Engineer: The target is a DUF1244 domain-containing protein from Erythrobacteraceae.

Its sequence is: MTTNAPDALDQLDDAVAAEAFRRLVRHLRHRHDAQNIELMGLAGFCRNCLADWIRDAGFEGDKLAARELIHGMPMDEWKSTRQAPATEEQLARMEASIAKNRVE

The starting minibinder is: QSAYERVMNAAKESLITAREAIENGMYGDIDDMLEFLKYLPKSSAKKAKKEGASEKETAEIKKFAEKEAKELIKLMEEVEAANN

Co-folded model of the target and the binder:
């Protein structure tokens, strides 16, 4: 259940939030052993979701440009050098996890 | 509830989950969701057989999942092509 009260997070200074976000993105680039499919299975979002969120927030590039900004390299390069094919178990965990994204 | 009903309902729930993820832009990597949708008919058929559904029932579940997954693949390709 979400509340309608002001969330203290909304008061966080934009510059502080921006620096923390950049640190998060760079950390996720470093931890490329955590595949997007695994992040989906754990938390229902991944690097591609962050790319969509910056577009929602006003980034003017297209989907590919946003994905490349977040991943720190061309997506063809990421997929060929950092990403493994998903296993059946990972796909099942993704399915179960994204089902939980629904707000009650 | 029969094996047919359990597996068909599970397949329907999987397809609802995938549709919502696609419509909301929360499907992660496109290749991963494509892989999920391509193999859902097979995994549903395997589950149906394991749980004791007839060959006819298993084929019906597979055909249903194939049709629905194909439609969701088209939807996802449309979502991916949209720049706004």
């Amino acid at each position: 259940m979400t509340t309608n009260a002001p969330d203290a997070l909304d008061q966080l200074d934009d510059a502080v939030a921006a620096e923390a976000f950049r640190r998060l993105v760079r950390h996720l680039r470093h931890r490329h052993d955590a595949q997007n499919i695994e992040l989906m299975g754990l938390a229902g979002f991944c690097r591609n979701c962050l790319a969509d969120w910056i577009r929602d927030a006003g980034f003017e590039g297209d989907k590919l440009a946003a994905r490349e900004l977040i991943h720190g390299m061309p997506m063809d390069e990421w997929k060929s050098t950092r990403q493994a094919p998903a296993t059946e178990e990972q796909l099942a965990r993704m399915e179960a996890s994204i089902a939980k994204n629904r707000v009650e | 509830q029969s094996a047919y009903e359990r597996v068909m309902n599970a397949a329907k729930e999987s397809l609802i989950t995938a549709r919502e993820a696609i419509e909301n832009g929360m499907y992660g990597d496109i290749d991963d969701m494509l892989e999920f949708l391509k193999y859902l008919p097979k995994s549903s058929a395997k589950k149906a057989k394991k749980e004791g559904a007839s060959e006819k029932e298993t084929a019906e579940i597979k055909k249903f999942a194939e049709k629905e997954a194909k439609e969701l693949i088209k939807l996802m390709e449309e979502v991916e092509a949209a720049n706004n």

Analyst: All structures and binding effects here are computed predictions, not measurements.

Engineer: What happens with Ala21→Ser/Lys46→Arg, in the binder's first and second helices?

Analyst: The modelled interaction gets stronger. Ser21, like the alanine, only grazes target Ile98. Lys46 has no steady partner, whereas Arg46 forms a salt bridge with target Glu88. That bridge may explain the gain, but contacts also appear elsewhere, and neither substitution is tested alone. This mutant becomes the working design.

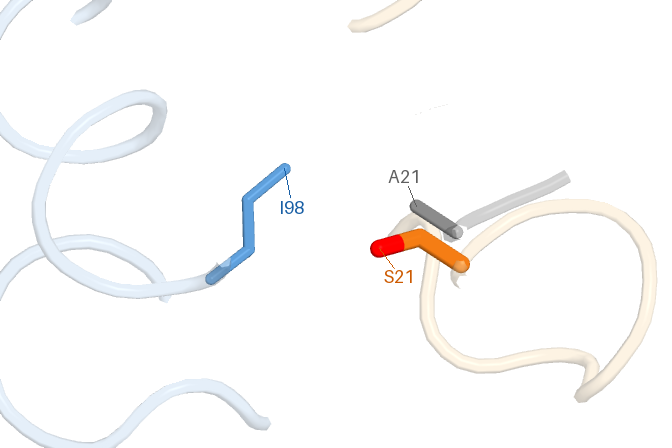
Ala21→Ser beside target Ile98, with the old side chain in gray, the new one in orange and the target in blue. Throughout, dashed lines are the polar contacts of just the one model drawn; the discussion ignores those that don't recur across predictions.

Engineer: And Asp29→Leu/Arg46→Val, in the loop after helix 1 and in helix 2?

Analyst: That is a large predicted loss, with no reliable placement on the target. In the working design, Asp29 pairs with target Lys79 and hydrogen-bonds to Gln83, while Arg46 pairs with target Glu88. Hydrophobic side chains can supply none of these bonds, which probably explains the result. Neither substitution stays.

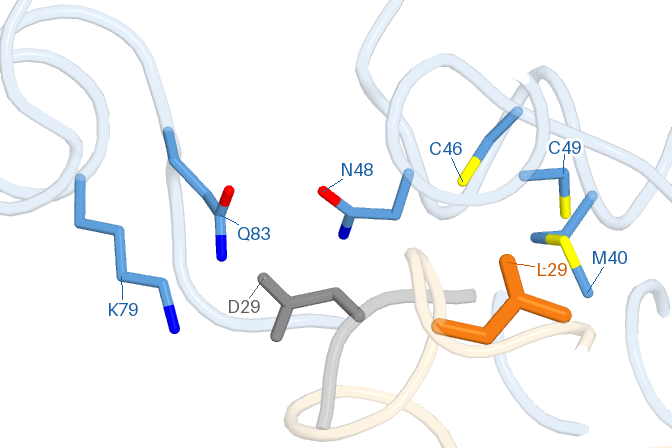
Asp29→Leu laid onto the earlier design's pose, near target Asn48, Lys79 and Gln83.

Engineer: What about Glu35→Ile, in helix 2?

Analyst: It is predicted to bind far more weakly. Glu35 rests against target Leu91, so a hydrophobic replacement looks reasonable, yet the mutant has no dependable pose. Isoleucine branches close to the backbone and may fit this helical site poorly. Glu35 stays.

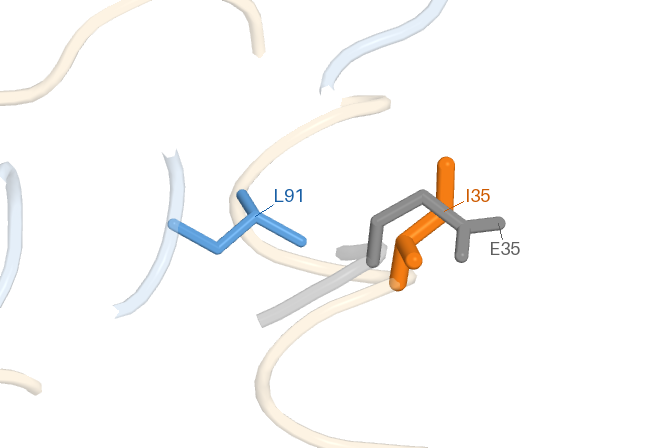
Glu35→Ile beside target Leu91.

Engineer: How does Glu80→Leu fare, in helix 3?

Analyst: Predicted binding is much weaker, so it is dropped. Glu80 makes a salt bridge with target Arg67, which uncharged leucine cannot do. Losing it is a likely cause, though the mutant's position on the target is too uncertain to read contacts from.

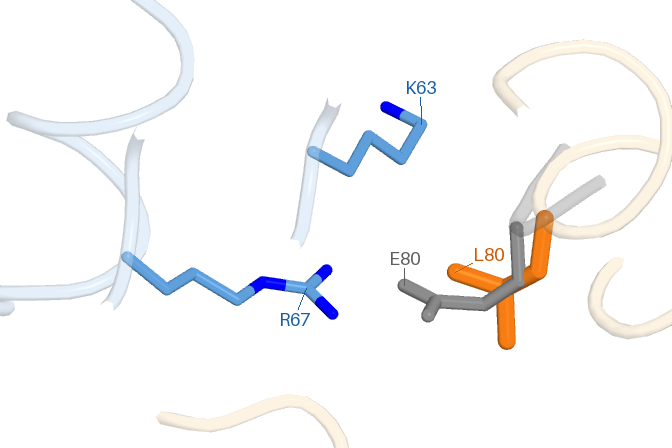
Glu80→Leu laid onto the earlier design's pose, near target Lys63 and Arg67.

Engineer: And Glu80→Asp at the same position?

Analyst: It is predicted to impair binding, though less severely. Asp80 still pairs with target Arg67, so the contacts alone don't explain the loss. Perhaps the shorter side chain makes the bridge with poorer geometry. The working design keeps glutamate.

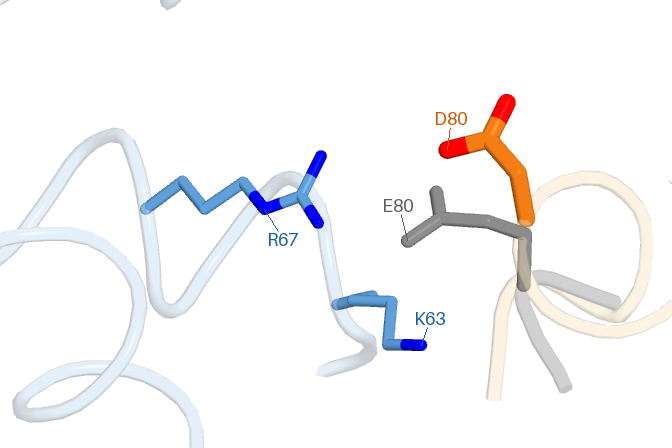
Glu80→Asp with target Lys63 and Arg67.

Engineer: What does Asp32→Tyr/Asn84→Asp do, early in helix 2 and at the binder's C-terminus?

Analyst: The modelled interaction gets weaker. Asp32 touches target Ile37, and Tyr32 extends that contact to Asn36, Ala86, Leu91 and Met94. Position 84 trades a backbone hydrogen bond to target Arg55 for a bond to the backbone of Lys63, and brings a negative charge near target Asp62. Helix 1 also loses some contacts with target Glu95 and Arg102. Repulsion or those shifts may outweigh the extra packing, and the pair is dropped.

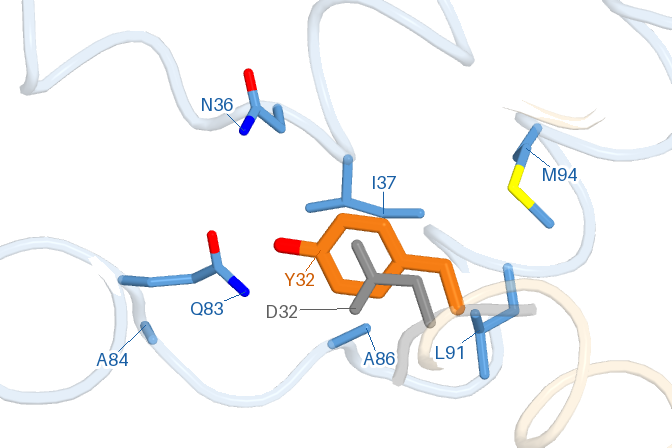
Asp32→Tyr among target Asn36, Ile37, Ala86, Leu91 and Met94.

Engineer: How about Glu35→Pro/Phe36→Val, side by side in helix 2?

Analyst: The predicted loss is large, and no convincing complex emerges. Glu35 lies against target Leu91, and Phe36 against target Met94 and Glu95. Proline lacks the backbone hydrogen that a helix uses for bonding, and valine is a poor helix former, so the pair may distort this stretch. The working design is unchanged.

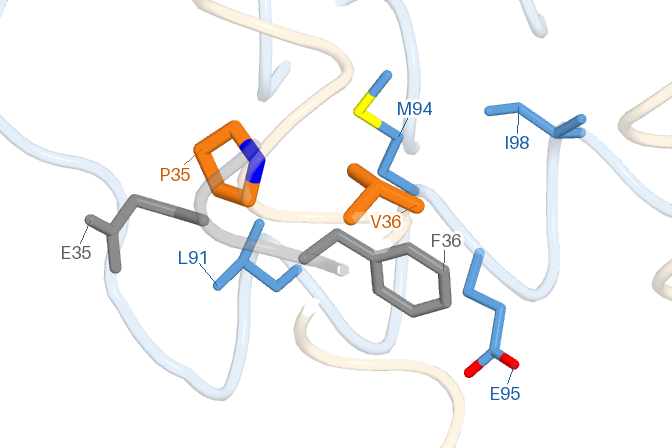
Glu35→Pro/Phe36→Val near target Leu91, Met94, Glu95 and Ile98.

Engineer: What of Tyr39→Phe, a turn further along?

Analyst: Predicted binding is about the same. Either ring sits against target Glu88 and Leu91, suggesting that the tyrosine hydroxyl adds little here. Tyr39 is retained.

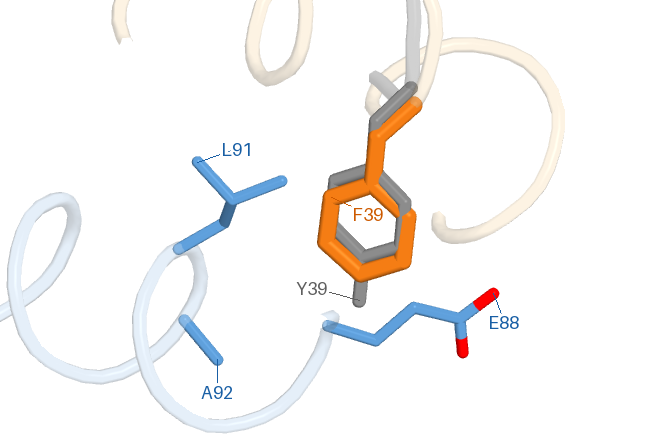
Tyr39→Phe with target Glu88, Leu91 and Ala92.

Engineer: And Thr17→Ile/Asp32→Ala, in helices 1 and 2?

Analyst: This mutant is predicted to bind much more weakly, and its pose is unresolved. Thr17 nestles against target Ile98, Ala99 and Arg102 and hydrogen-bonds to that arginine. Isoleucine adds bulk and removes the hydroxyl, while Ala32 shortens the side chain that meets target Ile37. Either could be responsible, and neither is kept.

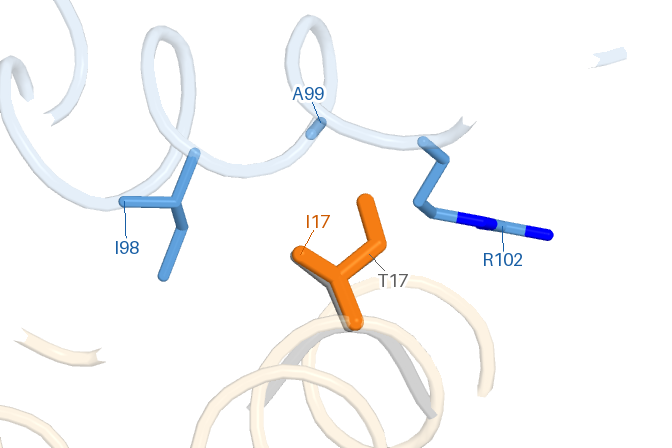
Thr17→Ile laid onto the earlier design's pose, beside target Ile98, Ala99 and Arg102.

Engineer: What does Thr17→Ser do?

Analyst: It is predicted to improve binding. Ser17 still meets target Ile98, Ala99 and Arg102, though without the hydrogen bond. Binder Ile16 now reaches target Arg102, and binder Tyr39 reaches target Ala92. A smaller side chain may let the helices settle closer, which would also fit the loss in the mutant carrying Ile17. Ser17 joins the working design.

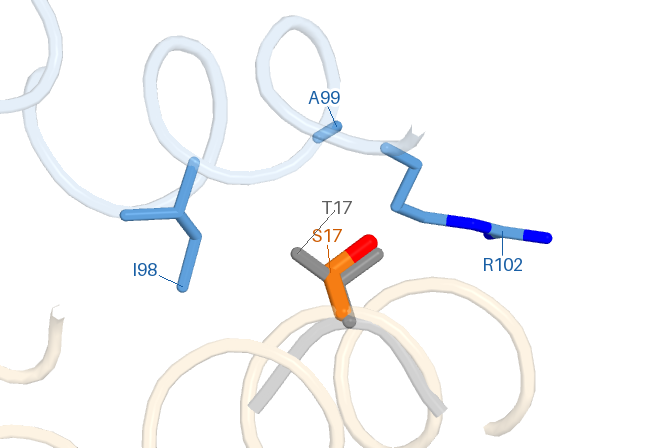
Thr17→Ser beside target Ile98, Ala99 and Arg102.

Engineer: How does Tyr27→Gly/Asp31→Leu fare, in the first loop and early in helix 2?

Analyst: The modelled interaction gets far weaker, with no trustworthy bound arrangement. Tyr27 only brushes target Met40 and Arg67, but Asp31 forms a salt bridge with target Lys79. Leucine removes that charge, and glycine may loosen the loop. Their effects can't be separated, and both are discarded.

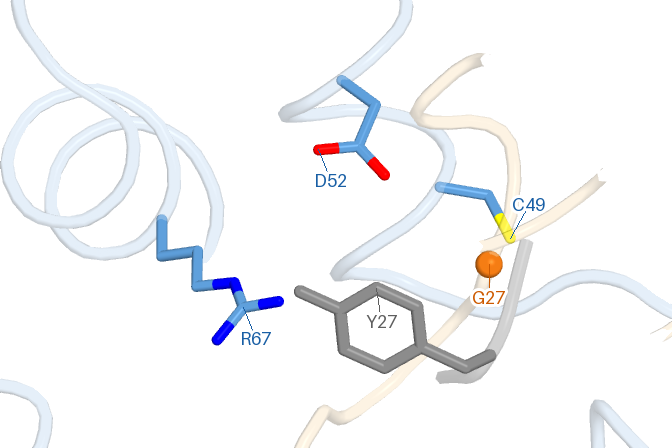
Tyr27→Gly near target Cys49, Asp52 and Arg67.

Engineer: What about Phe36→Tyr/Glu80→Lys, in helices 2 and 3?

Analyst: It gives a large predicted loss and is set aside. Tyr36 keeps the contact with target Met94 and Glu95 and adds a hydrogen bond to Glu95, but loses Leu91. Lys80 has no lasting contact where glutamate pairs with target Arg67, and binder Met26 leaves target Cys49. Reversing the charge near an arginine is a plausible cause, in line with the loss for Leu80, though Tyr36 may contribute.

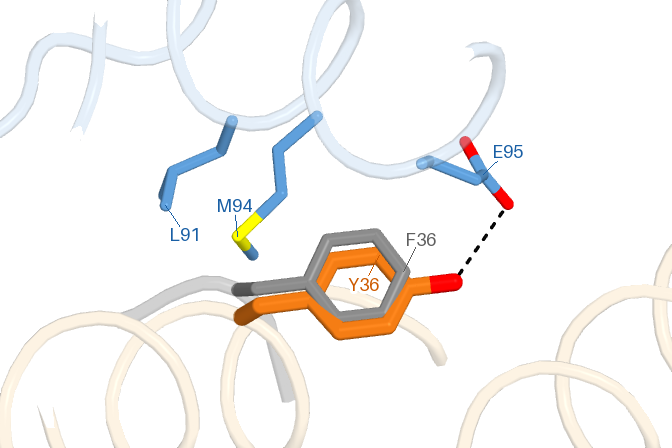
Phe36→Tyr with target Leu91, Met94 and Glu95.

Engineer: And Glu35→Ala/Phe36→Leu, in helix 2?

Analyst: That mutant is predicted to bind more tightly. Ala35 still touches target Leu91, and Leu36 covers target Leu91, Met94 and Glu95 as phenylalanine does. The new contacts lie further along: binder Leu40 meets target Glu95, and binder Lys42 leans on target Glu88 and forms a salt bridge with it. These smaller, helix-favoring residues may seat the whole helix better. Both enter the working design.

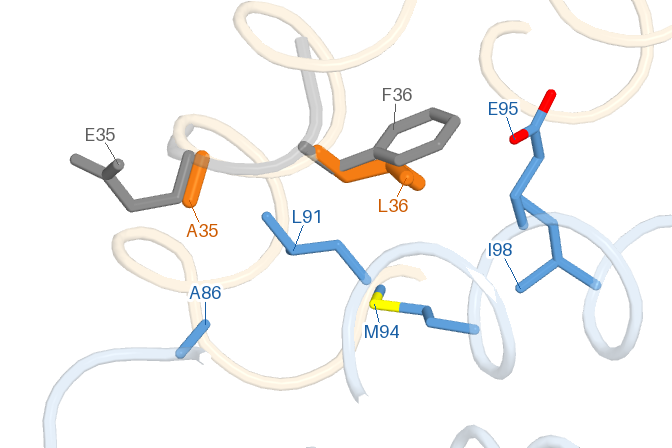
Glu35→Ala/Phe36→Leu near target Leu91, Met94 and Glu95.

Engineer: What happens with Asp29→Glu/Arg46→Glu, in the first loop and helix 2?

Analyst: Predicted binding is far weaker. Glu29 hydrogen-bonds to target Asn36 and Asn48 and touches Gln83, but lacks aspartate's bridge to Lys79. Glu46 loses the pairing with target Glu88 and finds no stable substitute. The missing salt bridges probably matter more than the new hydrogen bonds, though each one's share is unknown. Asp29 and Arg46 stay.

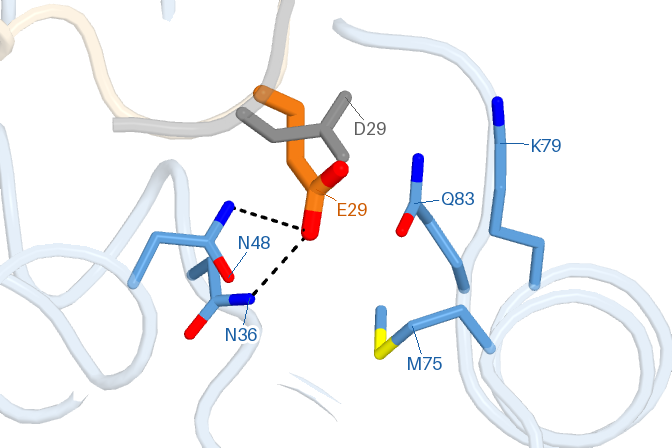
Asp29→Glu among target Asn36, Asn48, Lys79 and Gln83.

Engineer: How about Leu36→Phe, with Ala35 still in place?

Analyst: It is a predicted loss. Leucine contacts target Leu91, Met94 and Glu95, while phenylalanine here meets only Glu95. Binder Leu40 and Ser43 lose their contacts with that glutamate, and binder Lys42 no longer packs against target Glu88. This isolates a benefit of leucine, perhaps because the bulkier ring holds helix 2 away from the target. Leu36 remains.

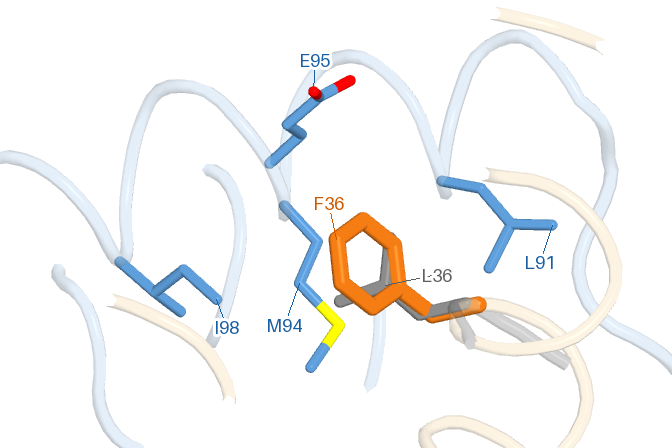
Leu36→Phe with target Leu91, Met94, Glu95 and Ile98.

Engineer: What does Met26→Pro do, in the first loop?

Analyst: The modelled interaction is essentially unchanged. Methionine lies against target Cys49 and Trp53, and proline keeps only Cys49. New hydrogen bonds from binder Ser17 to target Arg102 and from binder Asp29 to target Asn48 may compensate. The working design keeps Met26.

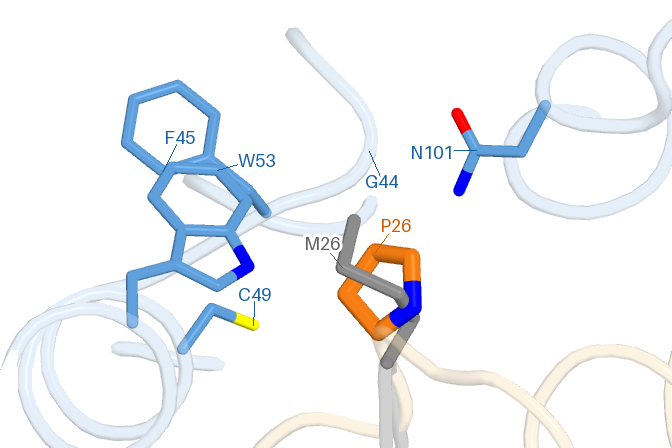
Met26→Pro near target Phe45, Cys49 and Trp53.

Engineer: And Leu40→Glu, in helix 2?

Analyst: It is predicted to impair binding severely. Leu40 rests on target Glu95, so the substitution puts like charges together. Binder Ser43 loses its hydrogen bond to Glu95, binder Lys47 its salt bridge to the same residue, and binder Lys42 its packing against target Glu88. Repulsion seems to unsettle this part of the helix, and Leu40 stays.

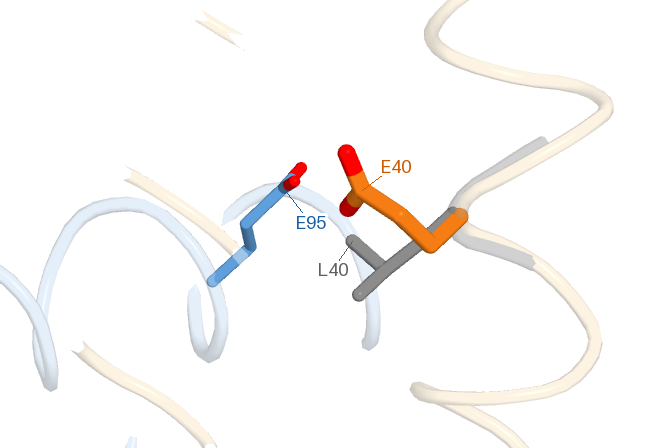
Leu40→Glu beside target Glu95.

Engineer: Which design comes out best overall?

Analyst: The one carrying Thr17→Ser/Ala21→Ser/Glu35→Ala/Phe36→Leu/Lys46→Arg. It is predicted to bind far more tightly than the start, and its interface is modelled with confidence.

Its sequence is: QSAYERVMNAAKESLISARESIENGMYGDIDDMLALLKYLPKSSARKAKKEGASEKETAEIKKFAEKEAKELIKLMEEVEAANN

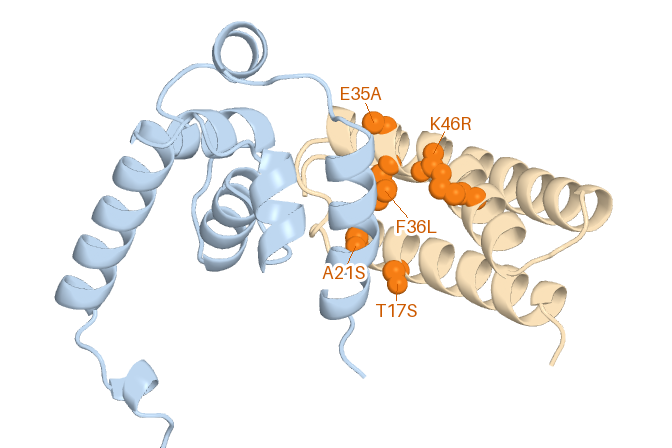
The whole final complex, with the target in pale blue, the binder in pale orange and side chains that differ from the start as orange spheres.

Engineer: So what does this target want from a binder?

Analyst: The predictions favor compact side chains against the target helix running from Glu88 to Asn101. On the binder, serine is preferred to threonine at 17, and leucine to phenylalanine at 36, alongside Ala35. Leu40 and an aromatic ring at 39, tyrosine or phenylalanine, extend that packing.

Around it, they favor complementary charges. Binder Lys42 and Arg46 meet target Glu88, while binder Lys47 pairs with target Glu95, which also takes hydrogen bonds from binder Ser14 and Ser43. Acidic binder residues face the target's basic ones: Glu13 and Glu20 at Arg102, Asp29 and Asp31 at Lys79, and Glu80 at Arg67, where length appears to matter as well as charge. Binder position 26, against target Cys49, accepts methionine or proline.

The predictions argue against glutamate at 40, isoleucine at 35, and shortening or neutralizing Glu80. They also disfavor proline with valine at 35 and 36, and giving up the salt bridges at 29, 31 and 46, though that evidence comes only from paired substitutions.